Target, Essential recombination function protein: MSNYKFKTTNIRGKQYVEVNERIKFFRQEEQYKNWGIHTEFPMLNEVECLCRASIVDSDGHTVAVGHAHEVRTASNINKTSYVENCETSAVGRALAMLGIGIDTSIASANEVETAIAQSEQPRDTKPSSPAKKAGNVKEEVSIMDKAVDYLKKSSDRSKAYDLVISKYGSELSEKQKAGLKKFVK
Starting design, a nanobody: QVQLVESGGGLVQAGDSLTLSCAASGRTGSINSMGWFRQHPGKEREFVASIRRTPSLTYYADSVKGRFTISRDDVKNMVYLQMNSLKPEDTAVYYCAASWLLGGRLEDSDDNYWGQGTQVTVSS

Modelled complex:
């Protein structure tokens, strides 16, 4: 068994693994030598994006999938980098499905920073672009609020609902899922 | 495991155009970003331009915006830098770089794959 030590970032006293650390491990391990990471954006416009990341084995079979949703105006970081943040989150989640870099948390450092930055909107805070990876942060926006907002803004609510459930399904109650489904109509 | 070979450098006059090419070989499917850095005599290497695989977002240093265009041909495993309206201050060794890491613009990192460099000289 590998004894790889993932670098971590301290965020509010907890240790989180950055997505690029998960990628470094994935690329170094012999078992993944000929595997791939593929990303696509089922929805991409000036307002928001959805990213689907797939881990593909040497035979071309998809063995893990991660999804992410980012809204351009949800934080100062997203105003310039929402597409990049979306891809990073989706890939981090796909790699977590393989058990990569989750000893401290399933959530990556990147996901935690994004959630905290979104909870600080709209305090008119304009942090510089590179300082957002490990900066001091405040309270998170709730998952339910993000999901409702996303569904309301989506042009294809049925597809958006499926992506939200894929992304947050394990963190949502059955009542919350039922509430979100009402927006599909 | 990835080899990068630059070509297309040379001596040109101010105002001329030049196209640099970078051929990637080996395990190119692992590459998420490719781009160009340049090093002026006696100075540290600086970012010029980079392009992501999907979506094909591009990034440029302020000093080259509007004059340089980066593009990518995934079938040929090539990246190109079209340099228009060249100035003497563009004189440098240009290095192709590739990264398997995620992010926005390509970072100057030892984790990158690097080419050998190609000289571009712009005389007035």
């Amino acid at each position: 068994m590998s004894n790889y030590k993932f670098k971590t970032t301290n965020i509010r006293g907890k240790q989180y693994v950055e997505v690029n650390e998960r990628i470094k491990f994935f690329r170094q391990e012999e078992q993944y030598k000929n595997w791939g990471i593929h990303t696509e954006f089922p929805m991409l416009n000036e307002v928001e994006c959805l990213c689907r990341a797939s881990i593909v084995d040497s035979d071309g079979h998809t063995v893990a999938v991660g999804h992410a949703h980012e809204v351009r105006t949800a934080s100062n970081i997203n105003k310039t980098s929402y597409v990049e943040n979306c891809e990073t989150s989706a890939v981090g989640r796909a790699l977590a499905m393989l058990g990569i870099g989750i000893d401290t948390s399933i959530a990556s450092a990147n996901e935690v920073e994004t959630a905290i930055a979104q909870s600080e909107q709209p305090r008119d805070t304009k942090p510089s672009s590179p300082a957002k990876k490990a900066g001091n942060v405040k309270e998170e926006v709730s998952i339910m609020d993000k999901a409702v907002d996303y569904l309301k803004k989506s042009s294809d609510r049925s597809k958006a609902y499926d992506l939200v459930i894929s992304k947050y399904g394990s963190e949502l109650s059955e009542k919350q899922k039922a509430g979100l489904k009402k927006f599909v109509k | 495991q990835v080899q990068l070979v630059e070509s297309g450098g040379g001596l040109v006059q101010a105002g001329d155009s030049l196209t640099l090419s970078c051929a990637a070989s080996g395990r190119t499917g692992s590459i998420n970003s490719m781009g160009w850095f340049r090093q002026h005599p006696g100075k540290e290497r600086e970012f010029v331009a980079s392009i992501r695989r999907t979506p094909s977002l591009t990034y440029y240093a302020d000093s080259v915006k509007g004059r340089f265009t980066i593009s990518r041909d995934d079938v040929k495993n090539m990246v190109y830098l079209q340099m228009n309206s060249l100035k003497p201050e563009d004189t440098a060794v240009y290095y192709c770089a590739a990264s398997w890491l995620l992010g926005g613009r390509l970072e100057d990192s030892d984790d990158n794959y690097w080419g050998q460099g190609t000289q571009v000289t712009v005389s007035s």

Residues were numbered sequentially along each chain as shown, so the nanobody numbers follow no antibody scheme. Structures and shifts in binding alike were computed here; none was measured.

The site on the target combined two helical stretches, Asn20 to Gln28 and Val83 to Val91, with the loop residues Tyr32 to Trp35 and Phe41 and the strand residues Ile37, Thr39 and Leu44. It was greasy in places (Ile23, Leu44, Val83, Val91) and charged in others (Lys24, Arg27, Glu84, Glu87).

In the starting design, the third binding loop of the nanobody did much of the work. Its Trp100, Leu101 and Leu102 lay against the helices, and its Asp111 formed a salt bridge with target Lys24. The second loop supplied Arg52, facing Glu84 and Glu87; Thr54, Pro55 and Leu57, near Phe41, Leu44 and Val83; and Tyr59, hydrogen-bonded to Glu84. From the first loop, binder Arg27 reached Lys33 of the target.

## Leu102Phe

Leu102 sat in the third loop of the binder. Its side chain rested against Ile23, Glu87 and Val91 of the target, while its backbone hydrogen-bonded to Asn20. The substitution put an aromatic ring in its place.

With Leu102Phe, the hold of the binder on the target was predicted to loosen, and the starting design remained the best design so far. No reliable placement emerged for Phe102. The ring is bulkier than leucine and may not have fitted the space in this arrangement.

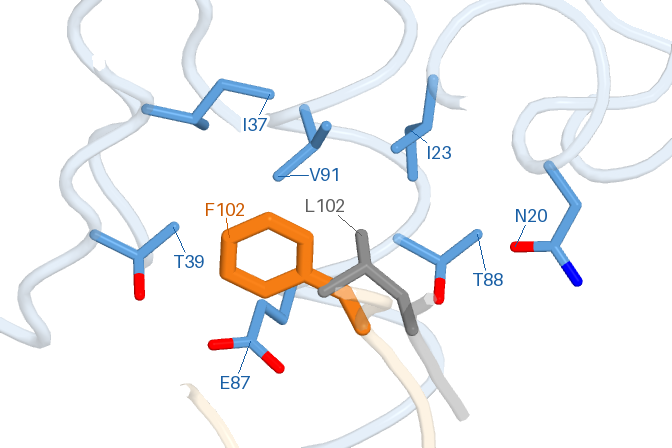
Close-up of Leu102Phe, with the old side chain in gray, the new one in orange and target residues including Asn20, Ile23, Glu87 and Val91 in blue. Here and below, any dashes link polar atoms that lie close in one sampled model; only those that persist from model to model count as bonds in the text.

## Arg27Lys + Tyr59Gly + Leu101Phe

Three binder positions changed together. Arg27 had hydrogen-bonded to the backbone of target Lys33, Tyr59 had hydrogen-bonded to Glu84, and Leu101 had lain against Asn20 and Lys24.

The combination was a predicted loss for binding, and it was not carried forward. None of the three new residues could be placed with confidence. Glycine has no side chain with which to replace the tyrosine's bond to Glu84, which may have contributed, but the three effects cannot be separated.

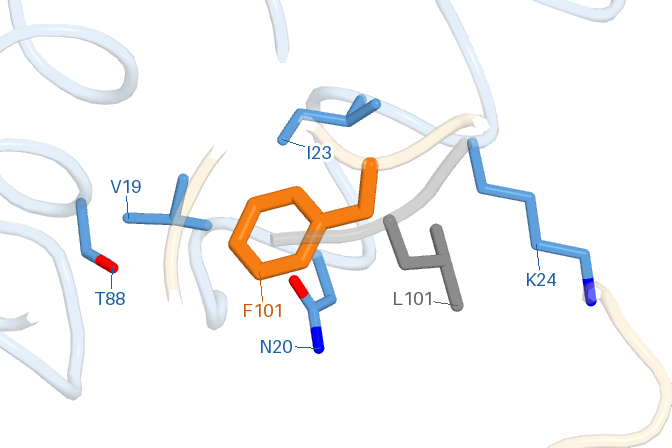
Close-up of Leu101Phe, with target residues Asn20, Ile23 and Lys24 among those drawn.

## Arg52Lys

Arg52, in the second loop of the binder, lay against Glu84 and formed a salt bridge with Glu87. The substitution exchanged one positively charged side chain for another.

Arg52Lys was evaluated for its effect on binding to the target, and the predicted call was neutral. The best design so far kept its arginine. Lys52 was modelled with the same two contacts, including the salt bridge, so the positive charge was probably what mattered more than the exact side chain.

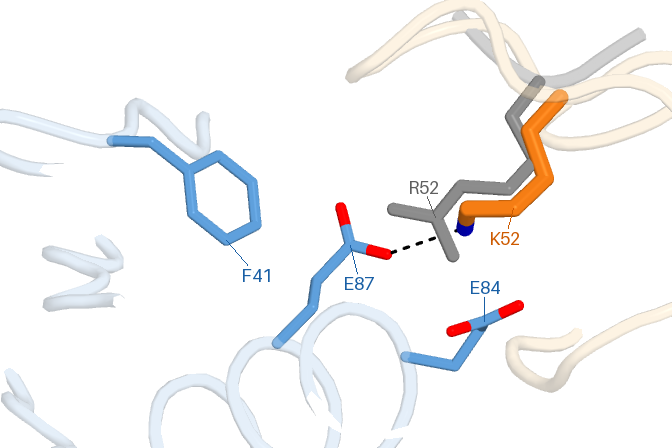
Close-up of Arg52Lys, with target residues Phe41, Glu84 and Glu87.

## Ser30Gly + Arg52Trp + Pro55Gly

Ser30 made only slight contact with target Arg27. Arg52 faced Glu84 and Glu87, and Pro55 lay against Phe41, Leu44 and Val83. All three were replaced at once.

Provided these three substitutions were present, the binder's hold on the target was expected to loosen, so the design was set aside. The model gave no trustworthy contacts for the new residues. Tryptophan carries no charge to pair with the glutamates, and glycine offers no greasy surface to Leu44 and Val83; either loss could have contributed.

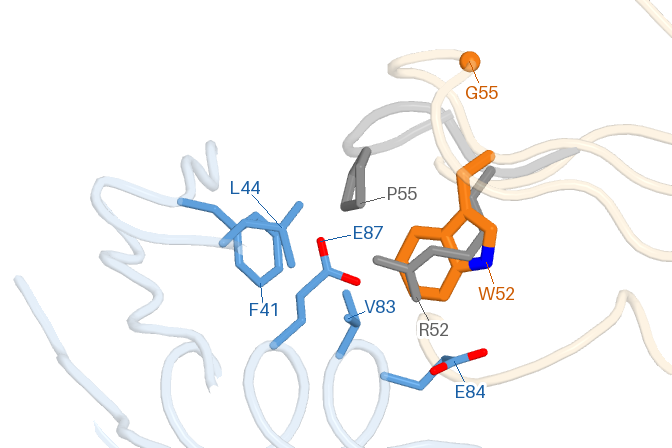
Close-up of Arg52Trp and Pro55Gly, the variant laid onto the earlier design's pose, with target residues Phe41, Leu44, Val83, Glu84 and Glu87.

## Gly103Asn

Gly103, in the third loop of the binder, came only lightly into contact with target Glu84. Asparagine added a polar side chain there.

With Gly103Asn, the binder's hold was predicted to loosen, and the best design so far stood. Asn103 had no dependable position at the interface. The old contact was too slight to explain the result; the added bulk may have been poorly tolerated.

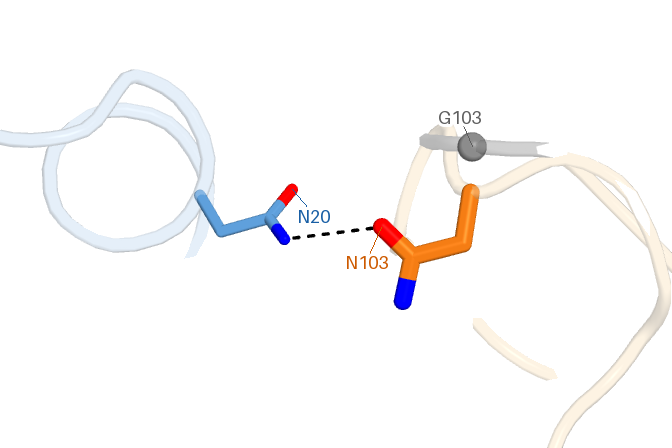
Close-up of Gly103Asn, with target residue Asn20.

## Leu101Gly

Leu101 lay against Asn20 and Lys24 on the target's helix. This substitution, made alone, removed its side chain.

Leu101Gly was a predicted loss for binding, and leucine stayed. The new glycine was not confidently placed. With no side chain left to cover Asn20 and Lys24, the loop probably gave up useful contact surface.

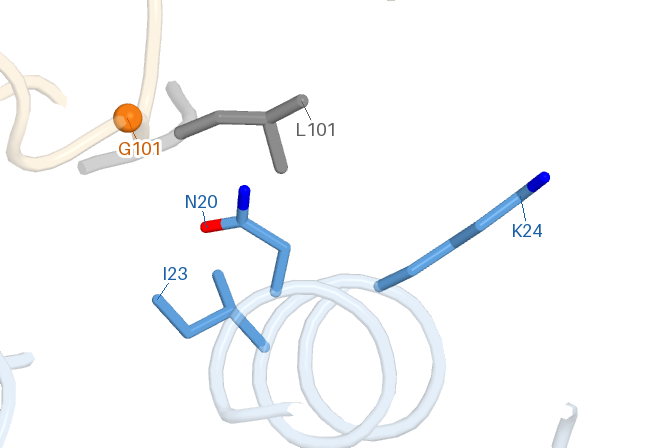
Close-up of Leu101Gly, with target residues Asn20, Ile23 and Lys24.

## Gly29Trp

Gly29, in the first loop of the binder, had no steady contact with the target. Tryptophan placed a large aromatic side chain at that position.

Gly29Trp was evaluated for its effect on binding to the target, and the predicted call was favorable. It was carried forward as part of the new best design so far. Trp29 made light contact with Asn34 and Trp35 of the target, and binder Leu101 now also met Ile23. The large ring probably added surface where glycine had offered none, though such light contacts explain the gain only in part.

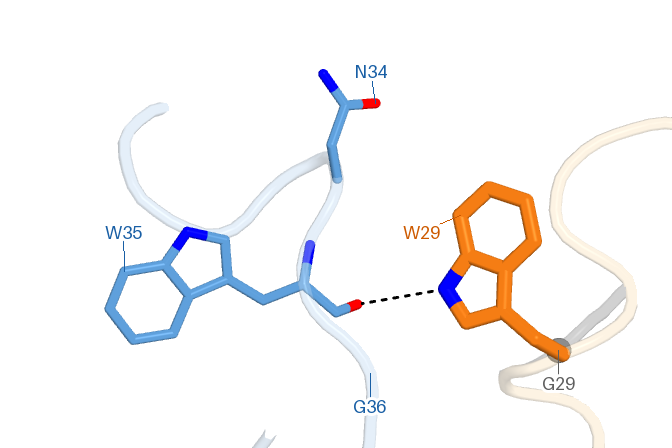
Close-up of Gly29Trp, the old binder laid onto the new pose, with target residues Asn34, Trp35 and Gly36.

## Leu101Tyr

With Trp29 in place, Leu101 touched Asn20, Ile23 and Lys24. Tyrosine replaced its greasy side chain with an aromatic ring bearing a hydroxyl group.

Provided Leu101Tyr was present, the binder's hold on the target was expected to tighten. The substitution was kept, so the best design so far now carried Trp29 and Tyr101. Tyr101 stayed against Asn20 and Lys24, while the contact with Ile23 dropped away. A ring with a polar group may suit these two polar neighbors better than a purely greasy chain.

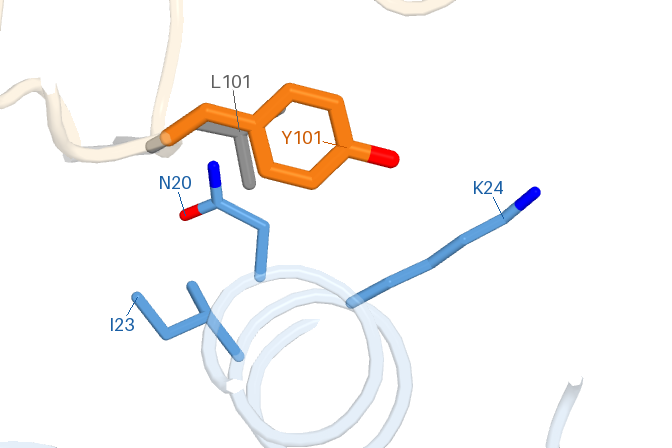
Close-up of Leu101Tyr, with target residues Asn20, Ile23 and Lys24.

## Arg52His + Trp100Glu + Tyr101Glu

Arg52 still paired with Glu87 and touched Glu84. Trp100 lay over Lys24, Arg27 and Gln28 of the target, and Tyr101 covered Asn20 and Lys24. The three substitutions removed both aromatic residues from the third loop.

With all three present, the binder's hold was predicted to loosen greatly, and none was retained. No firm contacts could be modelled for the new side chains. Glutamate could in principle attract Lys24 and Arg27, but that evidently did not make up for the combined losses, perhaps because two broad aromatic surfaces had gone.

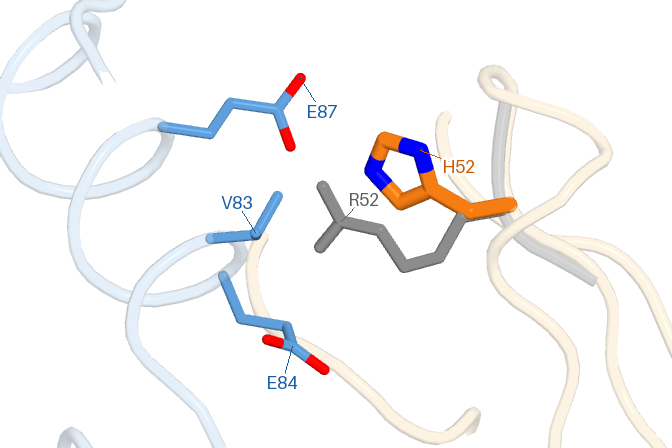
Close-up of Arg52His, the variant laid onto the earlier design's pose, with target residues Val83, Glu84 and Glu87.

## Leu102Phe, with Trp29 and Tyr101

The earlier substitution was tried again in the improved background. Leu102 still lay against Ile23, Glu87 and Val91, with its backbone hydrogen-bonded to Asn20.

Here Leu102Phe was a large predicted loss for binding, and leucine was retained. Phe102 again lacked a believable resting place. As before, the bulkier ring may not have suited this arrangement of the loop, and neither Trp29 nor Tyr101 remedied that.

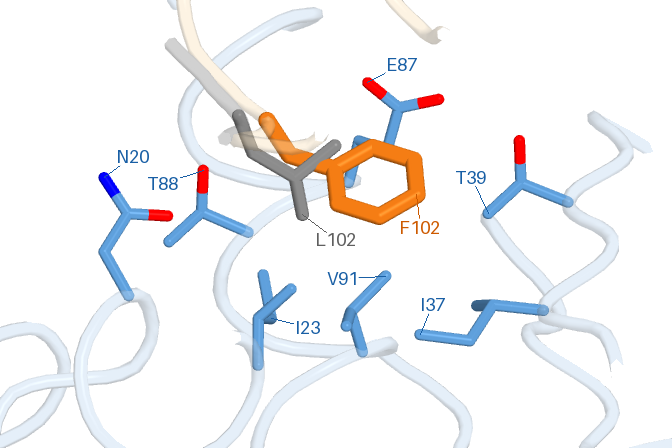
Close-up of Leu102Phe in the improved background, with target residues including Asn20, Ile23, Glu87 and Val91.

## Ser30Gln

Ser30, in the first loop of the binder, now rested against target Arg27. Glutamine kept the position polar and uncharged but made the side chain longer.

Ser30Gln was evaluated for its effect on binding to the target, and the predicted call was neutral; serine stayed. Gln30 kept the contact with target Arg27. Nearby, binder Arg27 lost its hydrogen bond to the backbone of Lys33 and Trp100 lost its contact with Lys24, but binder Arg27 also moved away from the like charge of target Arg27. These changes may have roughly offset one another.

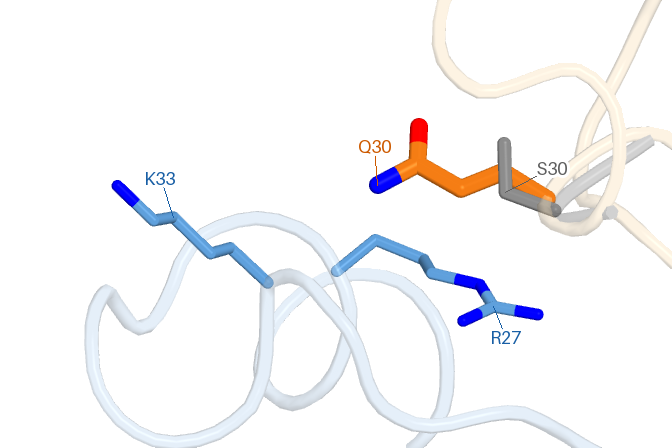
Close-up of Ser30Gln, the old binder laid onto the new pose, with target residues Arg27 and Lys33.

## Thr54Val + Pro55Phe + Tyr59Phe

Thr54 touched Phe41, Pro55 touched Phe41, Leu44 and Val83, and Tyr59 hydrogen-bonded to Glu84. The three substitutions made this part of the second loop greasier.

Provided they were present together, the binder's hold on the target was expected to loosen greatly, and the best design so far was unchanged. The new side chains had no settled contacts in the model. Phenylalanine at position 59 lacks the hydroxyl needed for the bond to Glu84, a plausible part of the loss, though the shares of the three cannot be told apart.

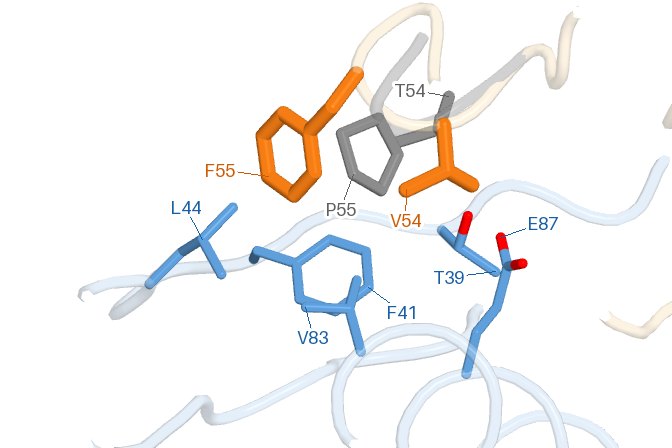
Close-up of Thr54Val and Pro55Phe, the variant laid onto the earlier design's pose, with target residues including Phe41, Leu44, Val83 and Glu87.

## Gly104Ile

Gly104, in the third loop of the binder, just grazed target Glu84. Isoleucine introduced a branched, greasy side chain.

With Gly104Ile, the hold of the binder was predicted to loosen greatly, and glycine was kept. Ile104 did find a contact, against Ser81 of the target. A greasy side chain gains little from a small polar residue, and its bulk may have disturbed the loop.

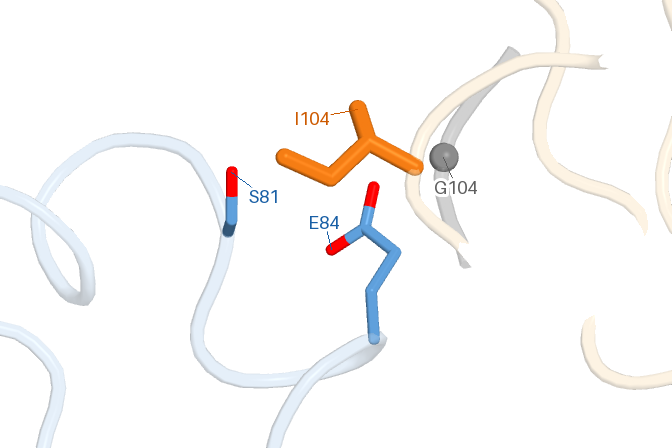
Close-up of Gly104Ile, with target residues Ser81 and Glu84.

## Arg52Gly + Pro55Ala + Tyr101Ile

Arg52 held its salt bridge with Glu87, Pro55 covered Phe41, Leu44 and Val83, and Tyr101 lay against Asn20 and Lys24. All three side chains were replaced by smaller or simpler ones.

Together they were a large predicted loss for binding, and none was adopted. The replacements could not be located with any certainty. The design gave up a charge, some greasy surface and an aromatic ring at once, so the loss is unsurprising but cannot be divided among them.

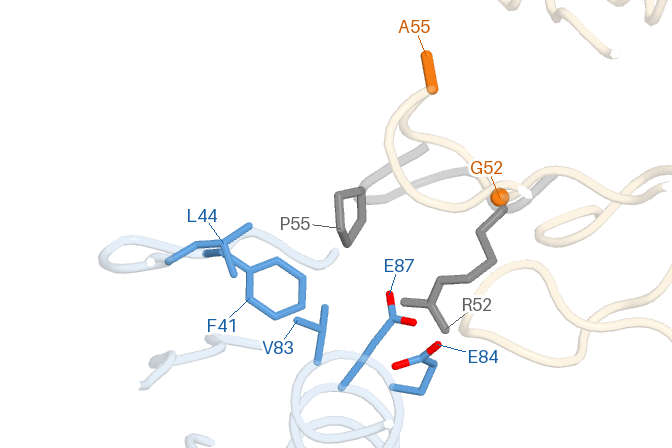
Close-up of Arg52Gly and Pro55Ala, the variant laid onto the earlier design's pose, with target residues Phe41, Leu44, Val83, Glu84 and Glu87.

## Tyr101Pro

Tyr101 was next changed alone. Its ring lay against Asn20 and Lys24, and proline is both smaller and more rigid.

Tyr101Pro was evaluated for its effect on binding to the target, and the predicted call was strongly unfavorable. Tyrosine stayed. The model offered no secure contacts for Pro101. Losing the aromatic ring probably hurt, and proline's stiff backbone may also have disturbed the loop.

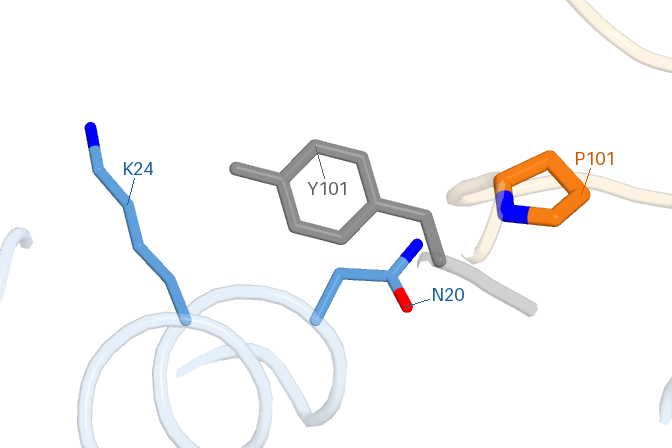
Close-up of Tyr101Pro, the variant laid onto the earlier design's pose, with target residues Asn20 and Lys24.

## Tyr101Ser

Serine, again replacing the Tyr101 that covered Asn20 and Lys24, kept a hydroxyl group but removed the ring.

Provided Tyr101Ser was present, the binder's hold on the target was expected to loosen, so the best design so far kept Tyr101. Ser101 made only faint contact with Asn20 and none with Lys24. Trp100 moved onto Asn20 but gave up Gln28. A hydroxyl without the ring was apparently not enough.

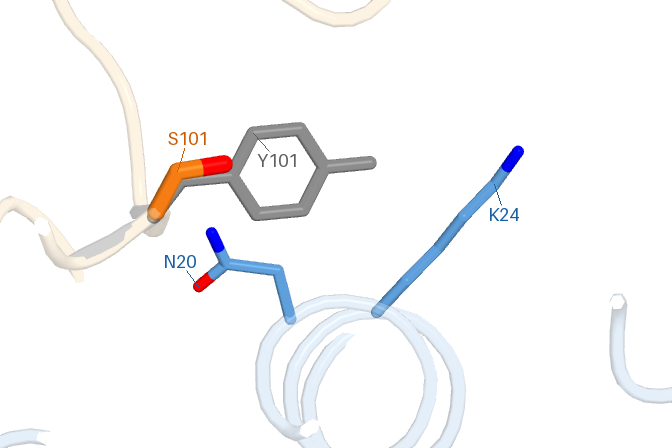
Close-up of Tyr101Ser, with target residues Asn20 and Lys24.

## Arg27Leu + Leu102Ile + Gly104Asp

Binder Arg27 hydrogen-bonded to the backbone of Lys33, although it also lay close to the like charge of target Arg27. Leu102 rested against Ile23, Glu87 and Val91, and Gly104 lightly met Glu84.

With these three substitutions, the binder's hold was predicted to loosen greatly, and all were left behind. None of the new residues had a clear place at the interface. Leucine cannot replace arginine's hydrogen bond, and Asp104 would bring a negative charge near Glu84; either may have contributed.

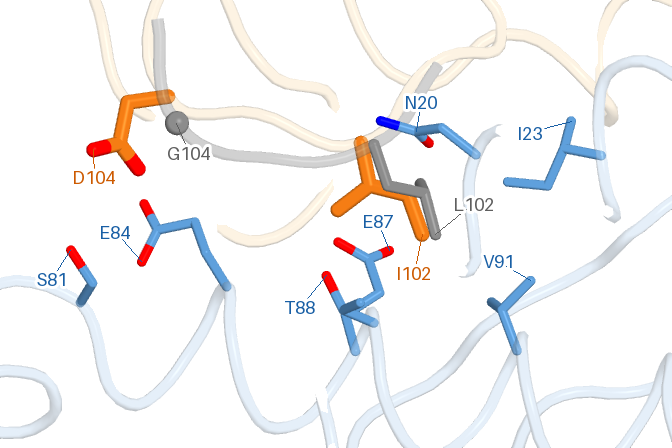
Close-up of Leu102Ile and Gly104Asp, with target residues including Asn20, Ile23, Ser81, Glu84 and Glu87.

## Pro55Leu + Leu102Phe + Asp110Glu

Pro55 lay against Phe41, Leu44 and Val83. Leu102 touched Ile23, Glu87 and Val91 and hydrogen-bonded through its backbone to Asn20. Asp110 had no steady contact with the target.

The combination was a large predicted gain for binding, and all three substitutions joined Trp29 and Tyr101 in the new best design so far. The binder shifted on the target. Phe102 now met Ile37 as well as Ile23, Glu87 and Val91, while Leu55 kept only Leu44. Thr54 gained a hydrogen bond to Glu87, and Trp29 gained one to the backbone of Lys33. Arg52 lost both glutamate contacts. The shift may have made room for the phenylalanine ring, which had fared poorly alone, but the shares of the three substitutions remain unknown. Glu110 still touched nothing steadily.

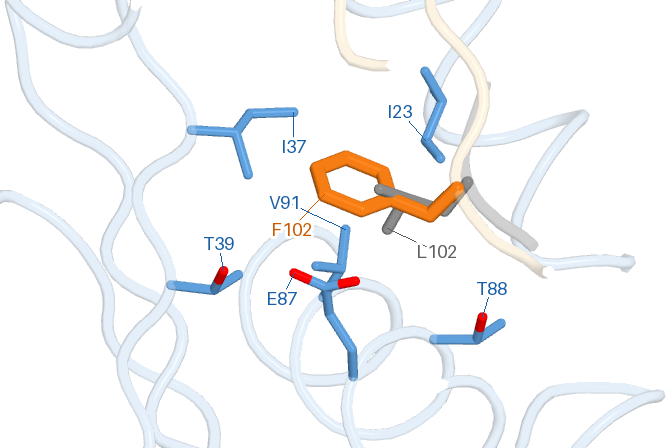
Close-up of Leu102Phe, the old binder laid onto the new pose, with target residues including Ile23, Ile37, Glu87 and Val91.

## What this site wants from a binder

The last design was the best overall, carrying Gly29Trp, Pro55Leu, Leu101Tyr, Leu102Phe and Asp110Glu.

Final design: QVQLVESGGGLVQAGDSLTLSCAASGRTWSINSMGWFRQHPGKEREFVASIRRTLSLTYYADSVKGRFTISRDDVKNMVYLQMNSLKPEDTAVYYCAASWYFGGRLEDSEDNYWGQGTQVTVSS

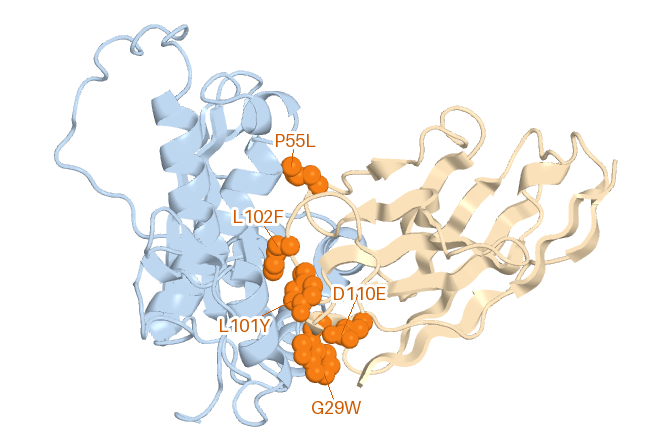
The whole final complex, with the target in pale blue, the binder in pale orange and the side chains that differ from the start as orange spheres.

The predictions favor a third loop rich in aromatic residues. Position 101 is the clearest case: tyrosine beside Asn20 and Lys24 surpassed leucine, while glycine, proline and serine each fell short when tried alone. Position 102 needs a greasy side chain against Ile23 and Val91, but phenylalanine succeeded only alongside Pro55Leu and Asp110Glu, in a shifted pose. Trp100 covers Lys24, Arg27 and Gln28 and seems worth keeping, though it was changed only in company. Asp111, never varied, pairs with Lys24.

In the first loop, tryptophan at position 29 is favored near Lys33 and Asn34, while position 30 tolerates serine or glutamine. In the second loop, Tyr59 offers a hydrogen bond to Glu84, and Thr54 can bond to Glu87. A positive charge at position 52 suited the earlier pose, where lysine matched arginine, but the final pose no longer relied on that contact.

The predictions advise against adding side chains at Gly103 or Gly104, and against stripping the ring from position 101. Changes at positions 27, 55 and 59 came only in groups, so their separate effects remain open.